Nanobody substitutions against a DUF6504 family protein

The target is a DUF6504 family protein from Nonomuraea, or possibly one domain of it.

Target sequence: MLMLVRRYDEPAQAETEPGEAGSVRPLKFRAWGSTYLVTEVLHYWSEDRQWWKPGASADPRPIWFWRVRAVGTRQATVVLREDAGTWTVVGIED

Starting nanobody, numbered sequentially along the chain: EVQLVESGGGVVQPGGSLRLSCVASRISVSKLNIAWYRQTPGNQRDWLATILSDGSIYYADSVKGRFTVSRDNAKNTVYLQMNSLRPEDTALYYCRDLKDGYWGQGTLVTVSS

Here is the predicted structure of the unmutated complex.
């Protein structure tokens, strides 16, 4: 049975600690009315903002992505996006 | 980088107890987010419990009520107290800093009659 990655744009709130290079590492997050504990960080990376596009922010901070195992109402692998303190679930891998 | 070393594994009868140790070096254990996992051959590692640097503790449903995590800052050690052990708890046990991607050698727990 193939595991599918679903794409999402779900608002989240995270409890964090300082990470490397000015990042903030997620410890727990709330999404879909439930709280999830990060049990493992599998991968993380950053992307620079697209400052050349019309309407782009001048903010020099990168956008961070965190692929994590998490447990709450169920166990799942999720991808979190962090943009200047705003967290979003952008992927779920079952 | 911080190094974590697991110990305390052994052979025990069903219903018995063991205490595993996770000794940290180079950084205070009170600044780490440490989790316990176990693995049987041919399977993915299962998450068991987490203690965050702020002292919050979380357990997987499969071990809640039987396993207890504690931290001793003076010994720079996190413990996993395992009670009411069952044959299905037989596994290689690991502790890991949530920040780091390295896995140690683990400590083997065998529960057999």
């Amino acid at each position: 049975m193939l595991m599918l990655v679903r794409r999402y744009d779900e608002p989240a709130q995270a409890e964090t600690e300082p990470g490397e290079a000015g990042s903030v590492r997620p410890l727990k997050f709330r999404a879909w009315g439930s709280t999830y504990l990060v049990t493992e960080v599998l991968h993380y990376w950053s992307e620079d903002r697209q400052w050349w596009k019309p309407g782009a922010s001048a903010d020099p901070r990168p956008i961070w992505f965190w692929r994590v195992r998490a447990v709450g109402t169920r166990q799942a692998t999720v991808v979190l996006r962090e943009d200047a303190g705003t967290w979003t679930v952008v992927g779920i891998e079952d | 980088e911080v190094q974590l070393v697991e110990s305390g594994g052994g052979v025990v009868q069903p219903g018995g107890s063991l205490r595993l140790s996770c000794v940290a070096s180079r950084i205070s254990v009170s600044k780490l987010n440490i989790a316990w996992y176990r693995q049987t051959p041919g399977n993915q590692r299962d998450w068991l419990a987490t203690i965050l640097s702020d002292g919050s503790i979380y357990y997987a449903d499969s071990v809640k009520g039987r396993f207890t995590v504690s931290r001793d800052n003076a010994k720079n050690t996190v413990y996993l107290q395992m009670n009411s052990l069952r044959p299905e708890d037989t596994a290689l046990y690991y502790c890991r800093d949530l920040k780091d991607g390295y896995w140690g050698q683990g400590t083997l727990v065998t529960v057999s009659s």

Every structure and outcome here is computed, and none has been measured.

What happens when the binder's CDR2 takes Ser53→Asn and Tyr58→Asp? Prediction: the modelled interface deteriorates sharply against the starting baseline. Ser53 has no lasting target contact, but Tyr58 hydrogen-bonds to target Lys28 and rests against target Leu37. The variant cannot be placed reliably. Losing the ring is a plausible cause, though neither substitution is isolated.

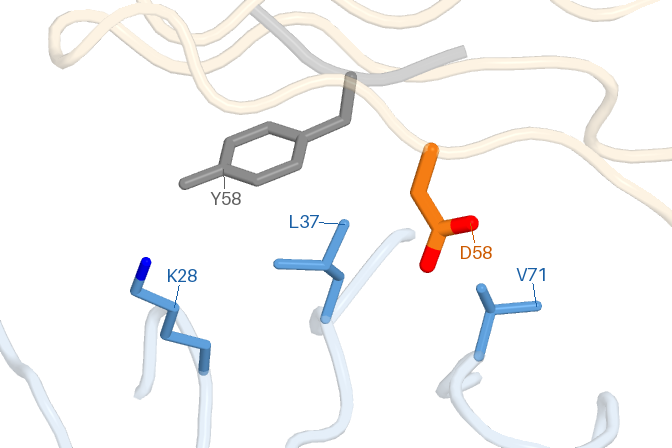
Tyr58→Asp near target Lys28, Leu37 and Val71, with the old side chain gray, the new one orange and target residues blue. The close-ups each come from a single predicted structure, whose polar contacts are dashed; some don't hold up in repeat predictions, and the text doesn't count them.

What does Leu98→Lys do in CDR3? Prediction: it is expected to reduce affinity greatly. Leu98 only grazes target Val38 and Thr39, yet with lysine the model finds no dependable binding arrangement. A charge may be hard to accommodate there.

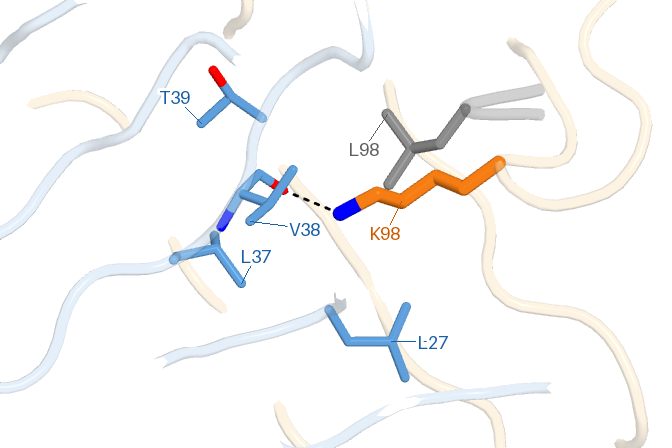
Leu98→Lys near target Leu27, Leu37, Val38 and Thr39.

How do Leu98→Pro and Lys99→Tyr fare together in CDR3? Prediction: the modelled interface deteriorates badly. Binder Lys99 lies along target Arg25 in the baseline, whereas the variant's placement is uncertain. Proline restricts the backbone and lacks an amide hydrogen, but its effect cannot be separated from the tyrosine's.

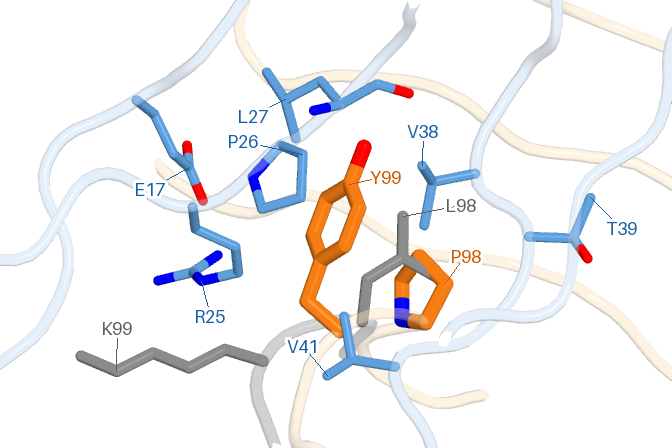
Leu98→Pro and Lys99→Tyr overlaid on the baseline pose, near target Arg25, Val38 and Thr39.

Does Ile57→Thr in CDR2 matter? Prediction: the modelled interface is essentially unchanged. Neither side chain keeps contact with the target, which may explain the tolerance. The baseline retains Ile57.

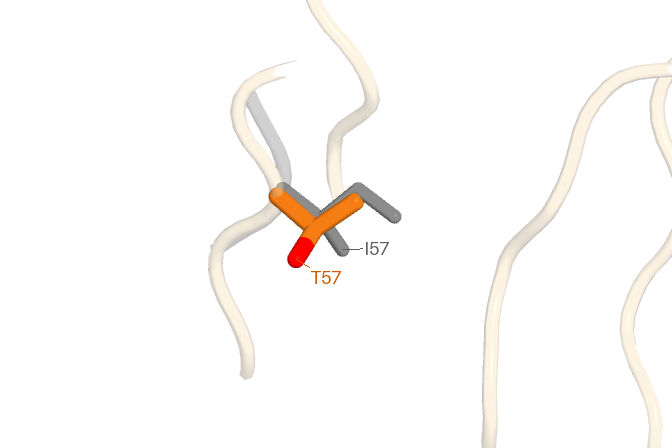
Ile57→Thr, with no target residue close enough to draw.

What follows from Asn33→Gly in CDR1 with Ser53→Leu in CDR2? Prediction: a large reduction in affinity is expected, and no reliable complex emerges. Glycine cannot supply the side-chain hydrogen bond from binder Asn33 to target Glu17. Leucine also adds bulk at a position without regular target contact, so either could contribute.

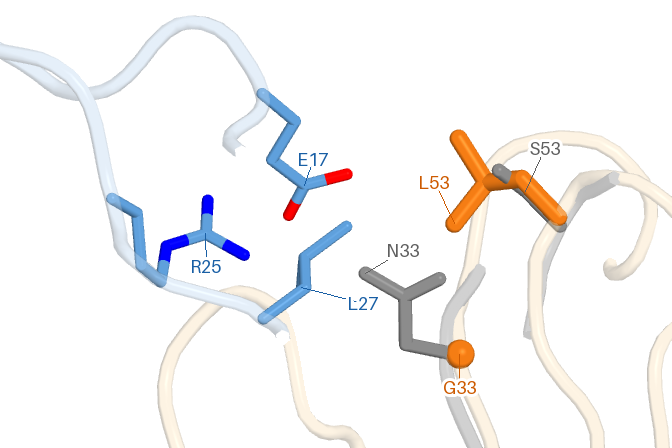
Asn33→Gly and Ser53→Leu overlaid on the baseline pose, near target Glu17, Arg25 and Leu27.

What about Leu98→Gly with Lys99→Ile? Prediction: the modelled interface deteriorates severely, leaving the binder's position unresolved. Glycine removes the side chain beside target Val38 and Thr39 and may loosen CDR3, while isoleucine replaces the long chain beside target Arg25. Their shares of the loss are unknown.

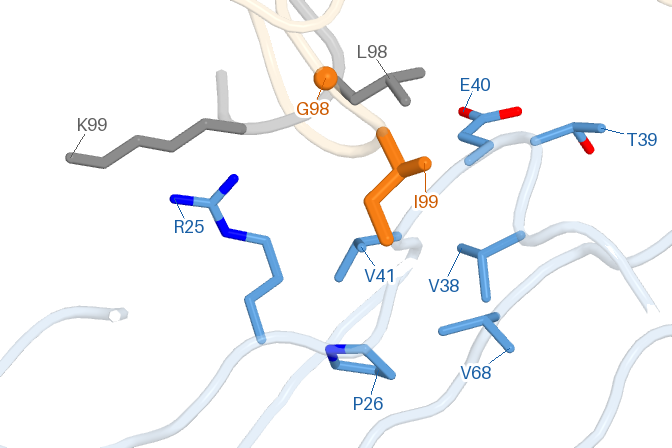
Leu98→Gly and Lys99→Ile overlaid on the baseline pose, near target Arg25, Val38 and Thr39.

What if CDR3 takes Arg96→Lys and Lys99→Arg? Prediction: the modelled interface improves, and this variant becomes the baseline. The contacts do not explain why. Binder Arg96 forms a salt bridge with target Glu40, whereas Lys96 holds no persistent contact in this model. Binder Arg99 still lies against target Arg25, bringing like charges close.

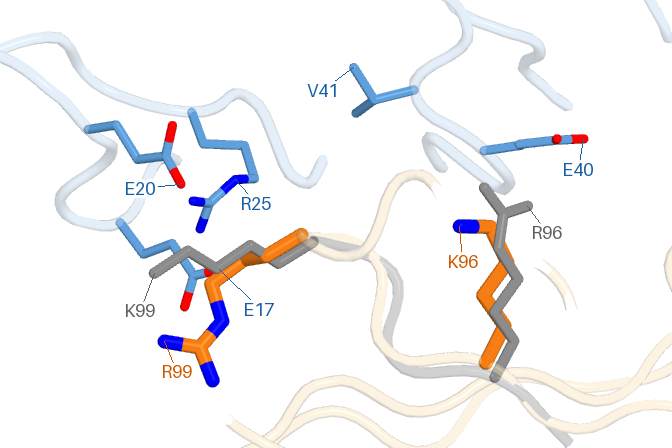
Arg96→Lys and Lys99→Arg near target Glu17, Arg25 and Glu40.

How does Tyr58→Trp compare? Prediction: little change in affinity is expected, and Tyr58 stays. Tryptophan gives up the hydrogen bond to target Lys28 but lies against target Thr35 and Leu37. Binder Leu52 gains contact with target Lys28 and Leu37, while binder Asp54 approaches the like-charged target Glu15. These gains and costs may cancel.

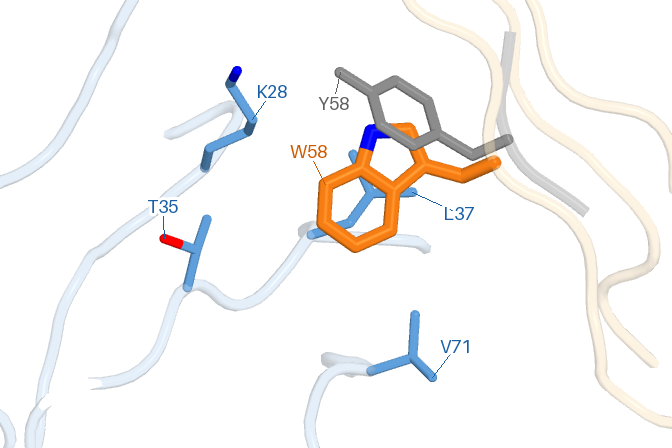
Tyr58→Trp near target Lys28, Thr35, Leu37 and Val71.

What comes of Leu98→Gln with Arg99→Glu? Prediction: the modelled interface deteriorates steeply, with no trustworthy placement. Glutamate could in principle pair with target Arg25, but any benefit is invisible here. Glutamine also makes the residue resting on target Thr39 polar, so the charge reversal cannot be judged alone.

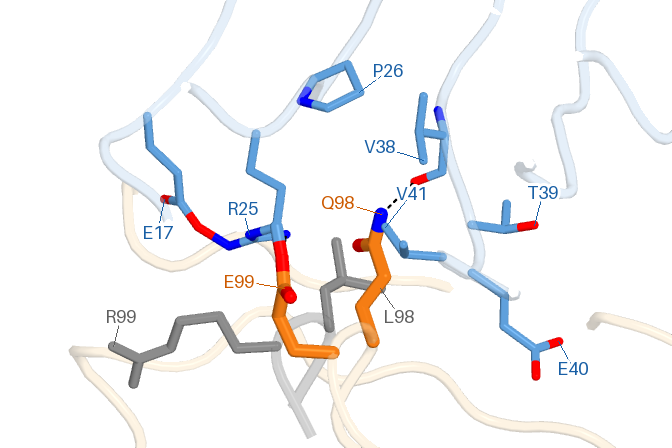
Leu98→Gln and Arg99→Glu near target Arg25, Val38, Thr39 and Glu40.

What does Leu98→Asp do alone? Prediction: it is expected to reduce affinity greatly, and the model cannot settle on a complex. Together with the lysine result, this suggests that the site beside target Thr39 prefers a nonpolar side chain to either charge.

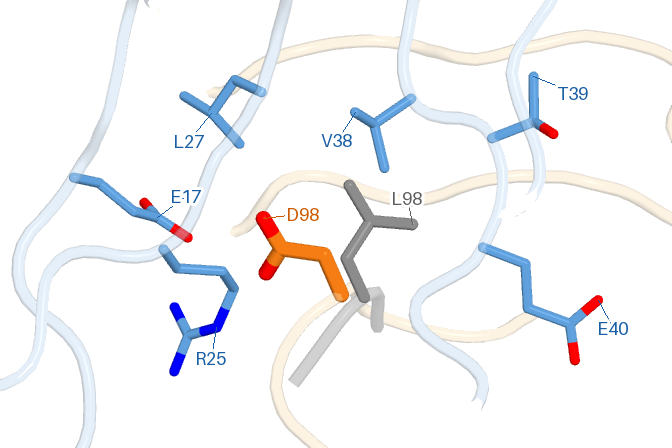
Leu98→Asp overlaid on the baseline pose, near target Val38, Thr39 and Glu40.

What is the effect of Val29→Ile in CDR1? Prediction: the modelled interface deteriorates drastically, and the binder's placement becomes unreliable. Val29 makes no sustained target contact, so the contacts offer no explanation. An indirect effect on loop shape is possible.

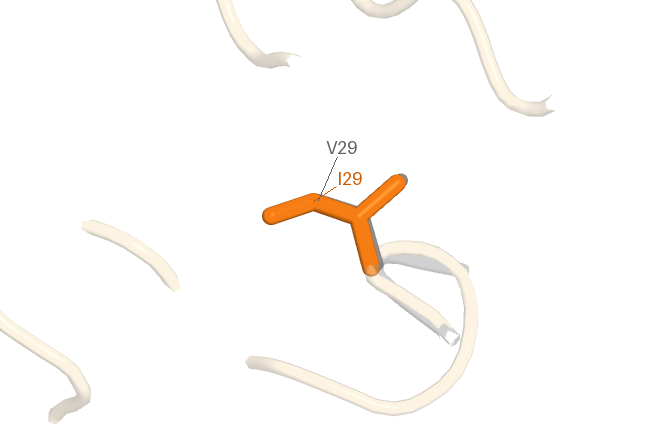
Val29→Ile overlaid on the baseline pose, with no target residue close enough to draw.

How does Leu98→Ile fare? Prediction: it is expected to enhance affinity, and it joins the baseline. Isoleucine keeps the contact with target Thr39 and gains a backbone-to-backbone hydrogen bond with target Val41. Being nonpolar and branched near the backbone, it may favor an extended shape suited to this target strand.

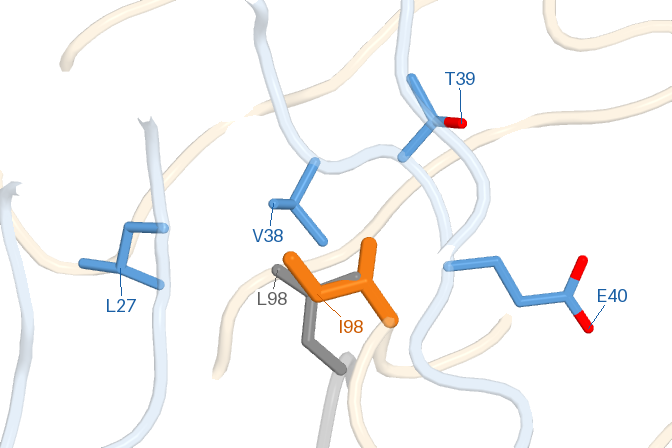
Leu98→Ile near target Leu27, Val38, Thr39 and Glu40.

What happens with Arg99→Lys? Prediction: the modelled interface improves, so Lys99 is carried forward. Lysine still lies along target Arg25, but the close approach of like charges disappears, which probably helps. This hints that Lys96 was the useful half of the earlier pair, although position 98 has changed since.

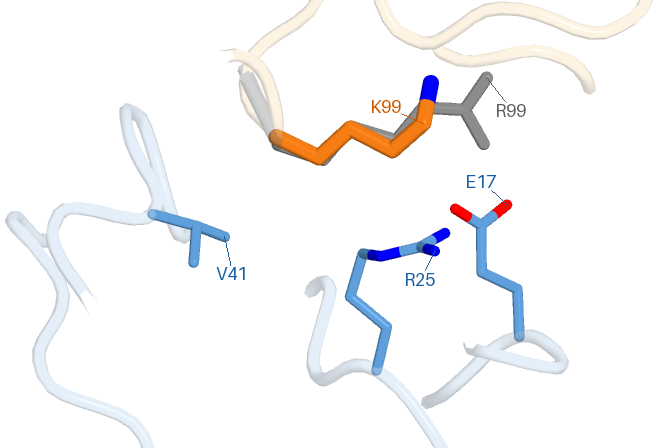
Arg99→Lys near target Glu17, Arg25 and Val41.

What about Asn33→Tyr with Lys96→Arg? Prediction: a large reduction in affinity is expected, with no dependable complex. In the current baseline, binder Asn33 hydrogen-bonds to target Glu17, and binder Lys96 now rests against target Glu40 in a salt bridge. Arginine formed that bridge in the starting design, so the bulky tyrosine is the likelier cause, though it is not tested alone.

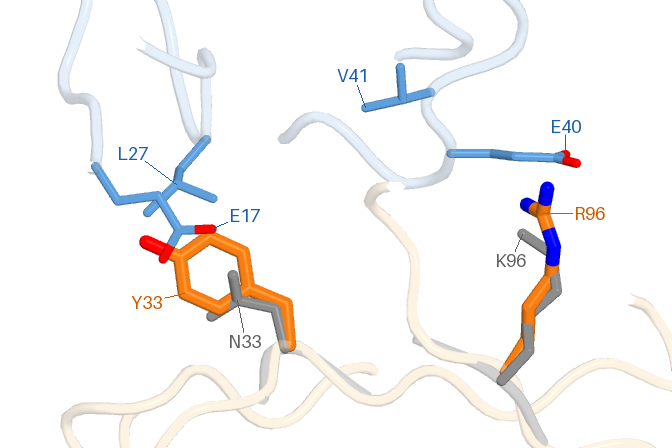
Asn33→Tyr and Lys96→Arg overlaid on the baseline pose, near target Glu17 and Glu40.

How does Tyr58→Ile compare with the baseline? Prediction: the modelled interface deteriorates sharply, and the binding arrangement is uncertain. Isoleucine can neither hydrogen-bond to target Lys28 nor offer a flat face to target Leu37. Since tryptophan is tolerated without that bond, the aromatic ring seems the more important feature.

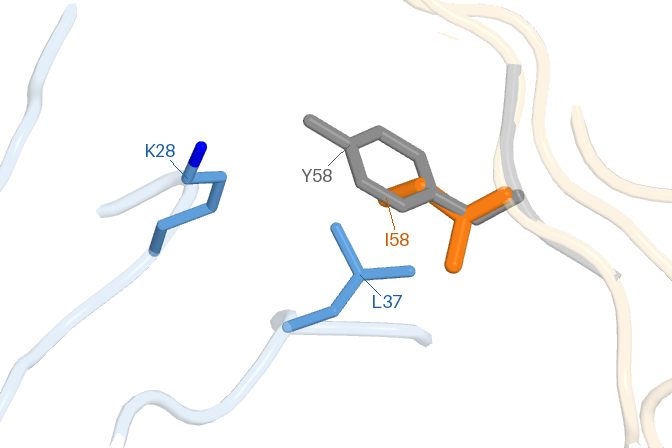
Tyr58→Ile overlaid on the baseline pose, near target Lys28 and Leu37.

What results from Thr50→Ser in CDR2 with Lys99→Phe? Prediction: the pair is expected to enhance affinity, and both enter the baseline. Binder position 50 only brushes target Leu37 before and after. Where lysine meets just Arg25, phenylalanine nestles among target Arg25, Pro26, Leu27, Val41 and Trp66, and binder Ile98 gains contact with target Val38. An uncharged ring suits this largely nonpolar patch and plausibly drives the gain, though a contribution from serine cannot be excluded.

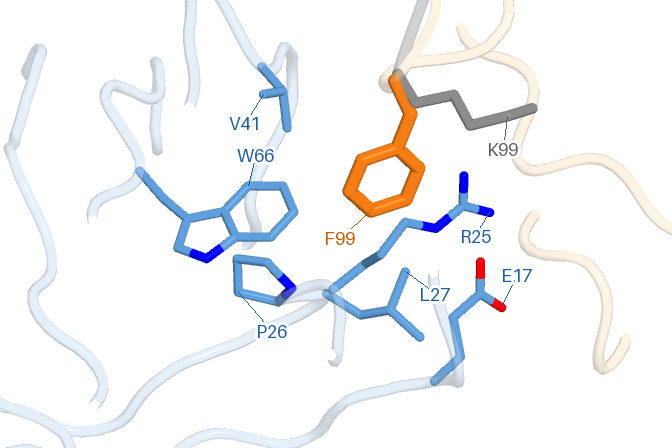
Lys99→Phe near target Arg25, Pro26, Leu27, Val41 and Trp66.

What does Lys96→Leu do? Prediction: the modelled interface deteriorates severely, and the binder has no reliable position. Leucine cannot reproduce the salt bridge to target Glu40. Both lysine and arginine support modelled complexes, suggesting that positive charge matters here.

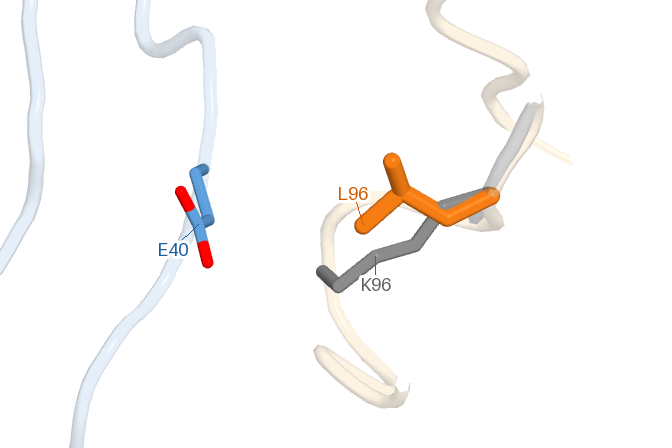
Lys96→Leu overlaid on the baseline pose, near target Glu40.

What is the effect of Ile98→Thr? Prediction: it is expected to reduce affinity greatly. Threonine keeps the contacts with target Val38 and Thr39 and the backbone bond to Val41, and also touches target Glu40. Binder Leu52 gains contact with target Leu37, while binder framework Trp103 loses Glu40. These shifts hardly explain so large a loss. Threonine branches like isoleucine, so its smaller size and polar hydroxyl may be responsible.

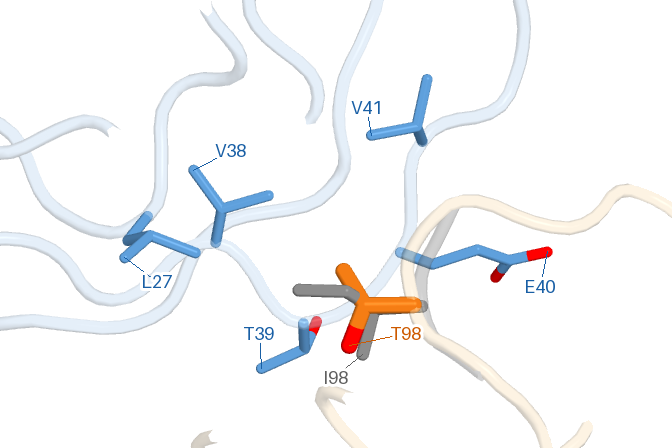
Ile98→Thr near target Val38, Thr39, Glu40 and Val41.

What happens when Ile98→Thr is paired with Phe99→Arg? Prediction: the modelled interface deteriorates heavily, with no credible placement. Threonine is already costly alone. Arginine additionally removes the ring from the patch around target Trp66 and returns positive charge beside target Arg25, which may compound the loss.

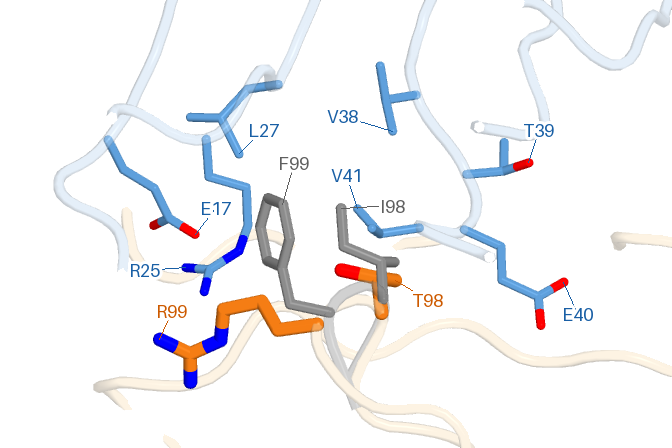
Ile98→Thr and Phe99→Arg near target Arg25, Leu27, Thr39 and Val41.

The best design overall carries Thr50→Ser, Arg96→Lys, Leu98→Ile and Lys99→Phe. Its interface is modelled with confidence and improves greatly on the start.

Final sequence: EVQLVESGGGVVQPGGSLRLSCVASRISVSKLNIAWYRQTPGNQRDWLASILSDGSIYYADSVKGRFTVSRDNAKNTVYLQMNSLRPEDTALYYCKDIFDGYWGQGTLVTVSS

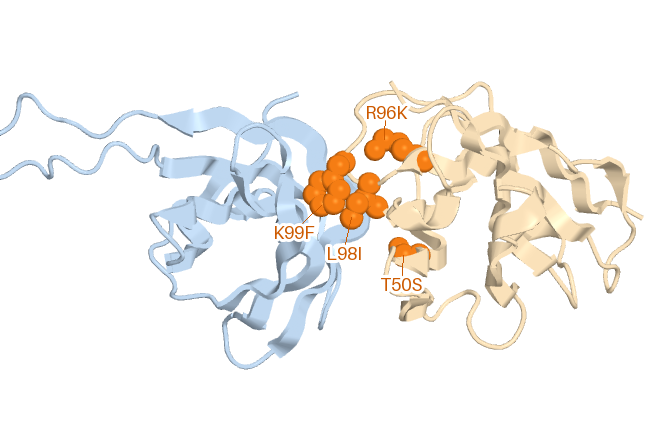
The final complex, with the target pale blue, the binder pale orange and side chains that differ from the start as orange spheres.

The predictions favor a binder whose CDR3 lies against the target strand from Val38 to Val41. They favor a positive residue at binder position 96, probably lysine, to meet target Glu40, and nonpolar isoleucine at 98, whose backbone bonds to target Val41. At 99, the best design places phenylalanine in the patch between target Arg25 and Trp66.

Outside CDR3, they favor an aromatic ring at binder position 58 over target Leu37, and keeping Asn33 for target Glu17, though Asn33 is only ever changed alongside another residue. The framework contributes too, although these positions are never varied: binder Tyr37 hydrogen-bonds to the backbone of target Thr39, binder Trp47 covers target Leu37, Thr39 and Val71, and binder Trp103 rests against target Glu40.

The predictions argue against charged or polar side chains at binder position 98, leucine at 96, arginine at 99 and loss of the ring at 58. They also urge caution away from the contacts, since even Val29→Ile is expected to reduce affinity greatly.